Q: The target is a CARD domain-containing protein from Serrasalmidae: MVSYLISCCLQSKVFAPKNFVDSIRDQLIQRVSLVMPLADVLKSKEMLQKEAYAIIKAEKTPQDKMRALYDALDTEGRAAKAAFYEALKDQNPHLVKELVNGKIMRNWGQDSACYRKQMLK

The starting binder is an antibody Fv: VH: QVQLQQSGAEVKKPGSSVKVSCKASGGTFSEYMMSWVRQAPGQGLEWMGGILLFVDTPNYAQKFQGRVTITADESTSTAYMELSSLRSEDTAVYYCAQGELDKPYIEYWGKGTLVTVSS VL: SYVLTQPPSASGTPGQRVAISCSGSNSNIGKNPVHWYQQLPGAAPKLLIYSFNRRASGVPDRFSGSNSGTSASLAISRLQSEDEADYYCAAANPRTFRYVFGGGTKVTVL

Backbone model:
Amino acid sequence: MVSYLISCCLQSKVFAPKNFVDSIRDQLIQRVSLVMPLADVLKSKEMLQKEAYAIIKAEKTPQDKMRALYDALDTEGRAAKAAFYEALKDQNPHLVKELVNGKIMRNWGQDSACYRKQMLK
Amino acid sequence: QVQLQQSGAEVKKPGSSVKVSCKASGGTFSEYMMSWVRQAPGQGLEWMGGILLFVDTPNYAQKFQGRVTITADESTSTAYMELSSLRSEDTAVYYCAQGELDKPYIEYWGKGTLVTVSS
Amino acid sequence: SYVLTQPPSASGTPGQRVAISCSGSNSNIGKNPVHWYQQLPGAAPKLLIYSFNRRASGVPDRFSGSNSGTSASLAISRLQSEDEADYYCAAANPRTFRYVFGGGTKVTVL
Repeated sequence: MVSYLISCCLQSKVFAPKNFVDSIRDQLIQRVSLVMPLADVLKSKEMLQKEAYAIIKAEKTPQDKMRALYDALDTEGRAAKAAFYEALKDQNPHLVKELVNGKIMRNWGQDSACYRKQMLK
Repeated sequence: QVQLQQSGAEVKKPGSSVKVSCKASGGTFSEYMMSWVRQAPGQGLEWMGGILLFVDTPNYAQKFQGRVTITADESTSTAYMELSSLRSEDTAVYYCAQGELDKPYIEYWGKGTLVTVSS
Repeated sequence: SYVLTQPPSASGTPGQRVAISCSGSNSNIGKNPVHWYQQLPGAAPKLLIYSFNRRASGVPDRFSGSNSGTSASLAISRLQSEDEADYYCAAANPRTFRYVFGGGTKVTVL
């Protein structure tokens, strides 16, 4: 019951940078072609270890580079994900705007759907 | 928790422009939408537009498209609304108002800025 | 586009129940949550009810919201003199991120 009400009626803080970055992983894997410029920014800010950078650089495809980048972000945590969001917004501004607008639409639509589910109980 | 401080009252002549500021404190500025809502004397609330701070993207009500410009400065946590080509009908209290991007409602309101347009 | 319609006024005596309607098309009310704002004389609006029936922090339980298809309602039970204010319903369009307010209802406590 509590889990049902939380998942239905409470919205997560999607627009905290860590949560947003986590929520768009699959979209970035498919849609970002230039991964190394993002990794370069993180390395310059000391948010990415040398070993992780080398792994990302060695991957053959942008998709696998992004997967490796996300593995490193998950290890580094909140501050690295915030820095990644800023680099992503700077380097891929149209993609970021599209993804943000999609999340807003979904969250606002879920609020209405959540109310209706409670009314049907 | 969020506090919104607006710039002071202004008296303007028809045809001029006005720029109202709104400084936010508390919370994380980029996680909000800042809206501008006006209220003419004895009238209701009228949403003019807002800015999605997470992506620095303005959005305007159709009535004000072309006359209103909404901007923000993240370094000072301040939003601005500029209304051009002022007319006497633009005399109103102008509120800034803020809501989280993931919520479909406005939660915090400034105290308002009276703009008087006198002929 | 979106229009929200409220009665211009409502009244009651202390202790009574007052209800305010907010009407729109099915696309307004039936698909988008309705929120309610209280504006005391001389003050800025404040959030009262969000998402049809959720009370904002610090709002007494004598304020309640409901919805019936194309109409939403704000109810004030056990009416008190401090409830004399203007009340606005509002909705946000999730496709355009634009807000709309109803015309407002002046509640008078007799």

Where do they meet?

A: At a target loop around K13 to A16 and at nearby helices, including the stretch from K97 to R116. HC and LC mark the binder's heavy and light chains, each numbered sequentially; residues without a prefix are the target's. All structures and binding outcomes here are computed, not measured.

Q: HC D102, in CDR-H3, touches F15 and hydrogen-bonds to the V14 backbone. What is the expected outcome of HC D102E?

A: Probably improved binding. Glutamate keeps those contacts, touches K13 and adds a hydrogen bond to the F15 backbone, perhaps through its longer reach. This becomes the working design.

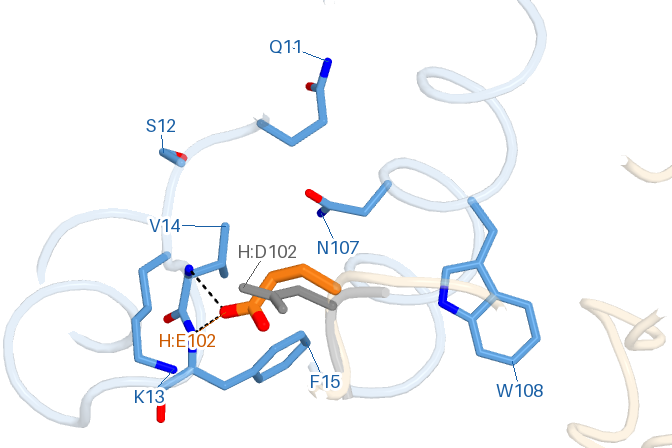
HC D102E near K13, V14 and F15, with the old side chain gray, the new one orange and target residues blue. In every panel, a dashed line is a polar contact in that particular model; only those that persist from model to model count as bonds in the text.

Q: LC Y99, in CDR-L3, grazes W108. With LC Y99I, would binding suffer?

A: Yes, predicted binding suffers. Isoleucine makes no lasting contact, and the hydrogen bonds from HC E102 to F15 and HC K103 to W108 disappear. The tyrosine may help position CDR-H3, so it stays.

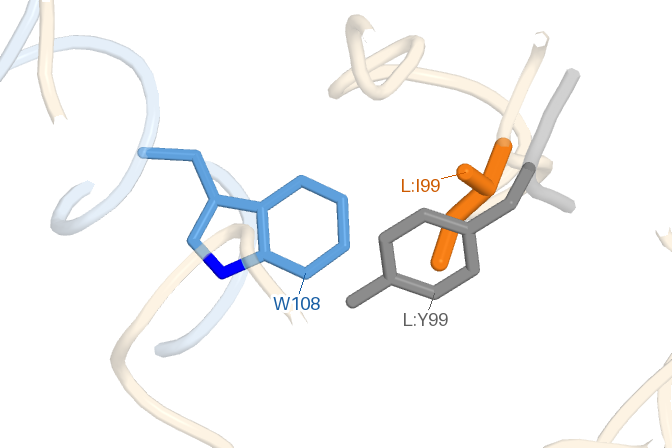
LC Y99I with W108.

Q: HC P104, in CDR-H3, rests against W108 and D111. Does HC P104H improve or worsen binding?

A: It greatly worsens predicted binding, leaving no reliable model of the complex. Proline's compact ring may both fit the space and hold the loop's shape.

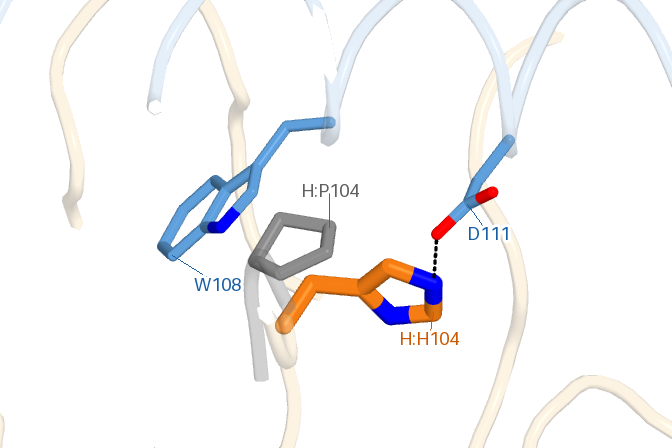
HC P104H with W108 and D111.

Q: HC L52 touches I104, LC R54 touches C9 and forms a salt bridge with D111, and LC N93 skims W108. Assess whether HC L52F/LC R54Y/LC N93F damages binding.

A: It is predicted to, severely, and the binder's placement becomes uncertain. Three new aromatic rings may crowd the site, and the salt bridge cannot survive, but no single change can be blamed.

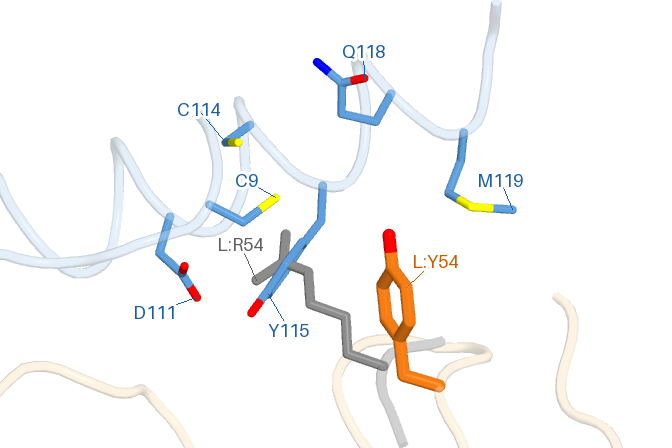
LC R54Y near C9, D111 and Y115.

Q: In CDR-H3, HC E100 brushes K13, HC E102 holds the target loop, and HC K103 makes a backbone hydrogen bond to W108. How does HC E100T/E102S/K103Y affect recognition?

A: Predicted recognition suffers badly, with no trustworthy arrangement of the partners. Removing three charges from one loop may alter its shape as well as its attraction to K13.

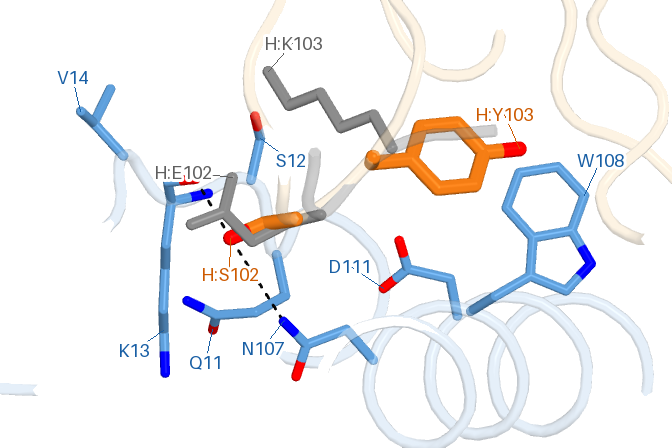
HC E102S/K103Y near K13, V14 and W108.

Q: HC T57, in CDR-H2, grazes K97, HC E102 bonds to the target loop's backbone, and LC K31 has no stable contact. Would HC T57D/HC E102S/LC K31R lose grip?

A: No, the modelled grip stays about the same. HC D57 forms a salt bridge with K97. HC S102 touches F15 and N107 but loses the backbone bonds. LC R31 makes a backbone hydrogen bond to S112, yet sits near the equally positive R116. Gains and losses may cancel, and none of these changes is carried forward.

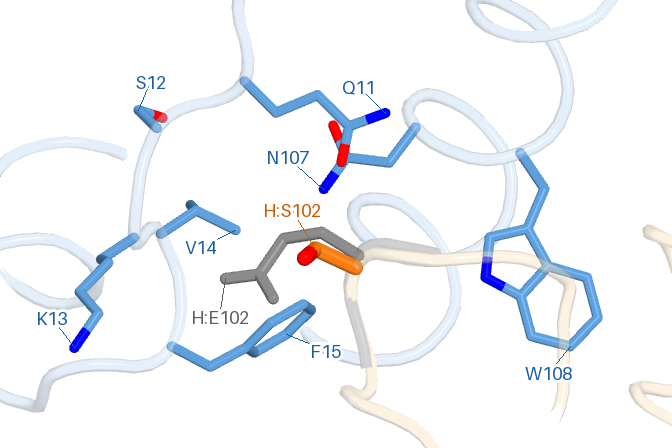
HC E102S near V14, F15 and N107.

Q: HC F54, in CDR-H2, nestles among F15, P17, F20, Y85 and V100, its backbone bonding to Y85. What is expected of HC F54R?

A: Probably greatly diminished binding, with no dependable bound structure. This largely hydrophobic pocket likely accommodates a charged arginine poorly.

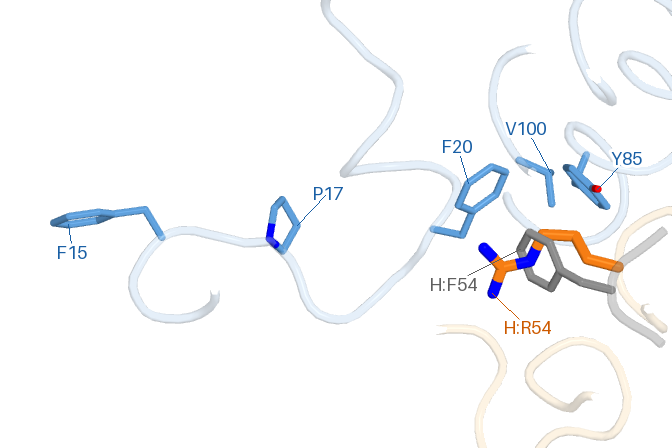
HC F54R among F15, P17, F20, Y85 and V100.

Q: LC P94, in CDR-L3, lies against W108. With LC P94F, would binding suffer?

A: No, it is predicted to hold steady. Phenylalanine also meets W108, so there seems to be room but no reward for bulk. The proline stays.

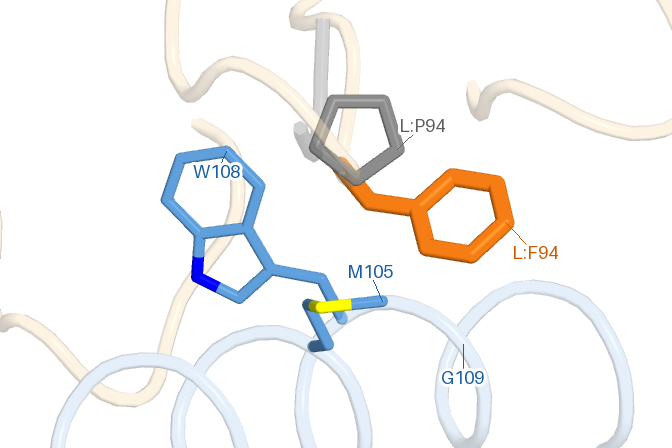
LC P94F near M105 and W108.

Q: LC N53, in CDR-L2, touches Y115. Does LC N53M improve or worsen binding?

A: Neither; the prediction looks neutral. Methionine keeps the contact, suggesting that polar and nonpolar side chains both serve here. The working design is unchanged.

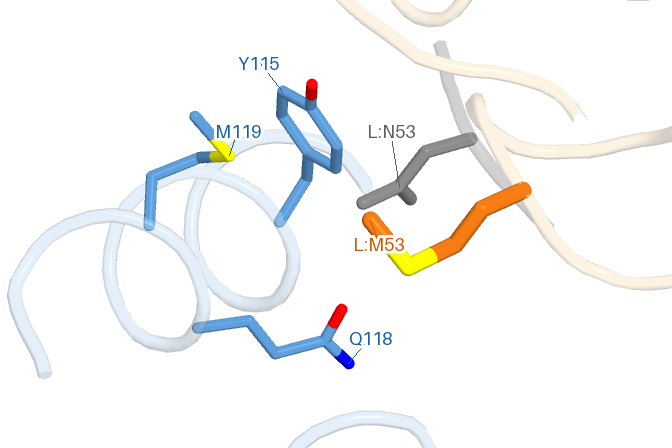
LC N53M near Y115, Q118 and M119.

Q: LC S51 hydrogen-bonds to D111, while LC A92 and LC P94 touch W108. Assess whether LC S51Y/A92S/P94A damages binding.

A: It does; predicted binding suffers. Tyrosine keeps the D111 bond and reaches Y115, and the other two still touch W108. However, HC E31 loses F15 and A16, and HC K103 loses its bond to W108. The combination may shift the binder at the heavy chain's expense.

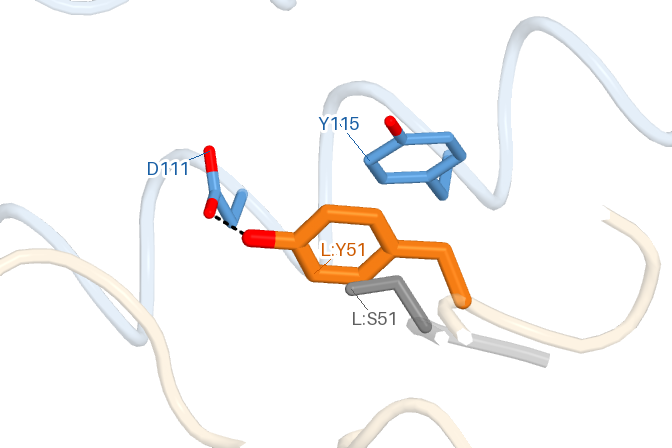
LC S51Y with D111 and Y115.

Q: LC N93, in CDR-L3, only skims W108. How does LC N93R affect recognition?

A: Predicted recognition suffers greatly. Arginine makes the same marginal contact, so the contacts don't explain the loss.

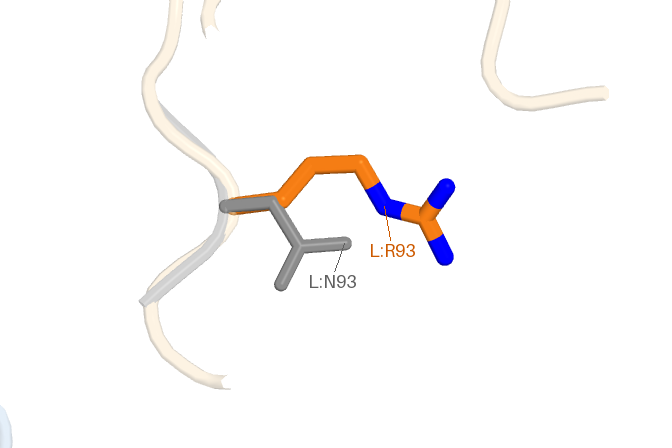
LC N93R, with no target residue close enough to draw.

Q: LC F52, in CDR-L2, leans on Y115. Would LC F52I lose grip?

A: No, the computed grip stays about the same. Isoleucine also meets Y115, so an aromatic ring seems unnecessary. The working design keeps phenylalanine.

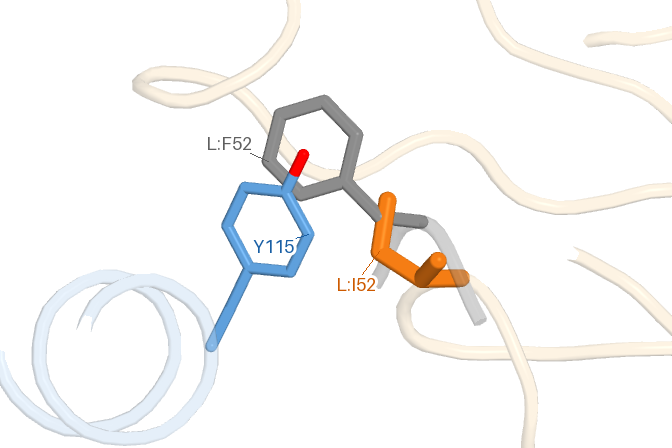
LC F52I with Y115.

Q: HC L101, in CDR-H3, touches F15 and I104 and makes a backbone hydrogen bond to W108. What is expected of HC L101V?

A: Probably much diminished binding. Valine keeps those contacts, but HC E31 loses F15 and A16, and HC F54 loses P17. The shorter side chain, branched nearer the backbone, may change how the target loop sits.

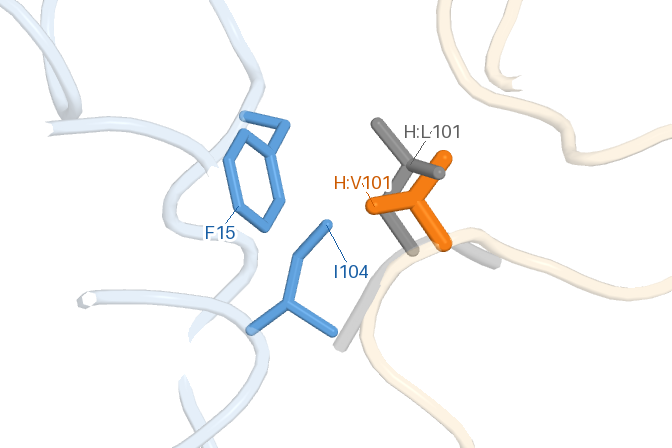
HC L101V with F15 and I104.

Q: LC P33, in CDR-L1, rests on S112. With LC P33S, would binding suffer?

A: No, predicted binding actually improves. Serine hydrogen-bonds to D111 and the S112 backbone, and framework residue LC N67 gains a backbone hydrogen bond to Y115. Unlike proline, serine can donate hydrogen bonds, which likely suits this polar patch. It joins HC D102E in the working design.

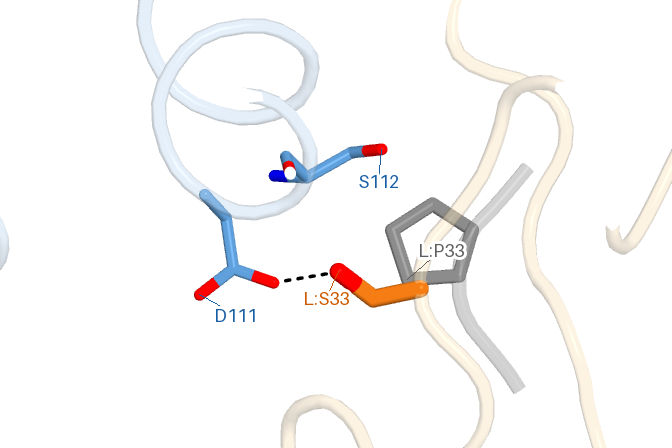
LC P33S with D111 and S112.

Q: HC E102 bonds to the V14 and F15 backbone, LC N32 brushes S112 and R116, and LC S33 bonds to D111 and S112. Does HC E102N/LC N32S/LC S33G improve or worsen binding?

A: It worsens predicted binding. HC N102 touches V14, F15 and N107 without the backbone bonds, LC S32 only grazes S112, and LC G33 retains a bond to S112 but not D111. Lost hydrogen bonds on both chains plausibly contribute, and the working design stands.

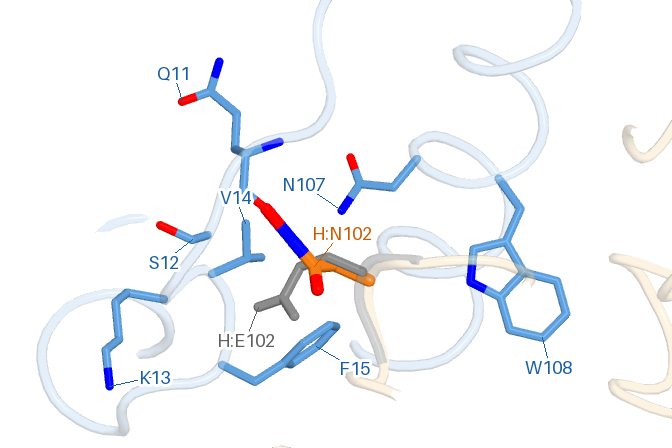
HC E102N near V14, F15 and N107.

Q: HC L52 touches I104, HC T57 grazes K97, and LC N32 brushes S112 and R116. Assess whether HC L52N/HC T57D/LC N32D damages binding.

A: It doesn't; predicted binding improves greatly, and all three changes enter the working design. HC D57 forms a salt bridge with K97, although HC D56 loses one with K89. HC N52 lightly contacts V100, N101 and I104, while LC D32 still just brushes S112 and R116. Acids near K97 and R116 may help, but HC T57D also appeared in a neutral combination, and no change is isolated here.

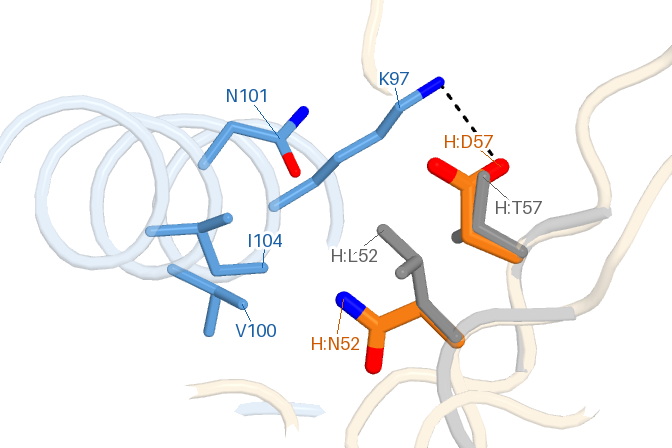
HC L52N/T57D near K97, V100, N101 and I104.

Q: HC L53 has no lasting contact, HC D57 pairs with K97, and HC E102 holds the target loop. How does HC L53Q/D57E/E102N affect recognition?

A: Predicted recognition suffers. HC Q53 likewise stays off the target, and HC E57 trades the salt bridge for a hydrogen bond to N101. HC N102 bonds to the backbone of Q11 instead of V14 and F15, and loses K13. Giving up both acid-lysine contacts may matter, though the changes can't be separated.

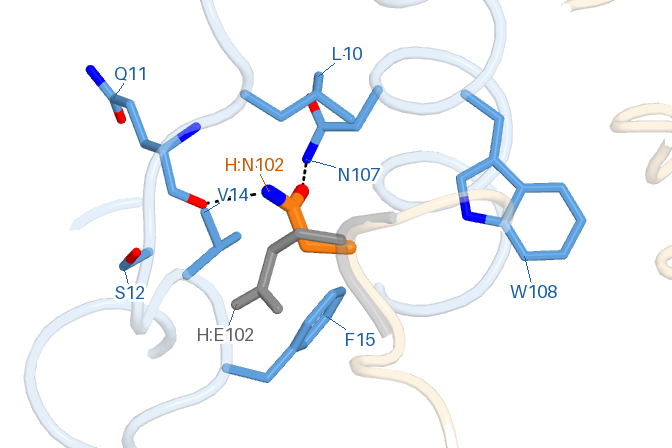
HC E102N near Q11, V14, F15 and N107.

Q: Which design is best overall?

A: The one with HC L52N/T57D/D102E and LC N32D/P33S. It is predicted to bind far better than the start, with a confidently modelled interface: VH: QVQLQQSGAEVKKPGSSVKVSCKASGGTFSEYMMSWVRQAPGQGLEWMGGINLFVDDPNYAQKFQGRVTITADESTSTAYMELSSLRSEDTAVYYCAQGELEKPYIEYWGKGTLVTVSS VL: SYVLTQPPSASGTPGQRVAISCSGSNSNIGKDSVHWYQQLPGAAPKLLIYSFNRRASGVPDRFSGSNSGTSASLAISRLQSEDEADYYCAAANPRTFRYVFGGGTKVTVL

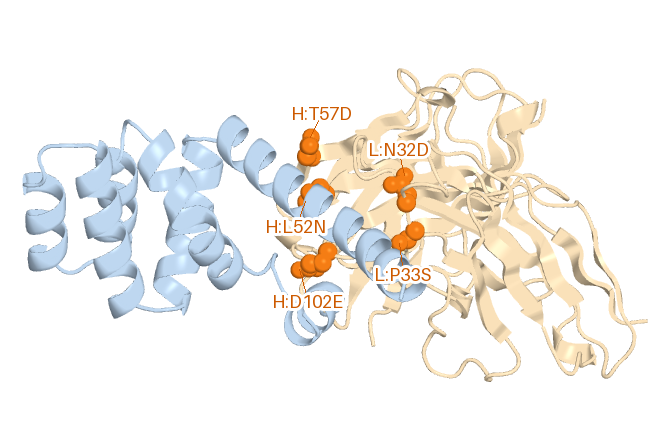
The final complex, with the target pale blue, the binder pale orange and side chains that differ from the start as orange spheres.

Q: What does this target want from a binder?

A: The predictions favor a hydrophobic core: HC F54 in the pocket lined by F15, F20, Y85 and V100, leucine at HC 101 against F15, and HC P104 and LC Y99 beside W108. LC F97 also lies against W108, though it is never varied.

Around that core, they favor glutamate at HC 102 to reach the target loop's backbone and serine at LC 33 to bond with D111 and S112. HC N52, HC D57 and LC D32 are favored as a set, with the aspartates near K97 and R116. LC 52, LC 53 and LC 94 each tolerate the one substitution tried alone.

The predictions argue against arginine at HC 54 or LC 93, valine at HC 101, histidine at HC 104, isoleucine at LC 99, and stripping several charges from CDR-H3 at once.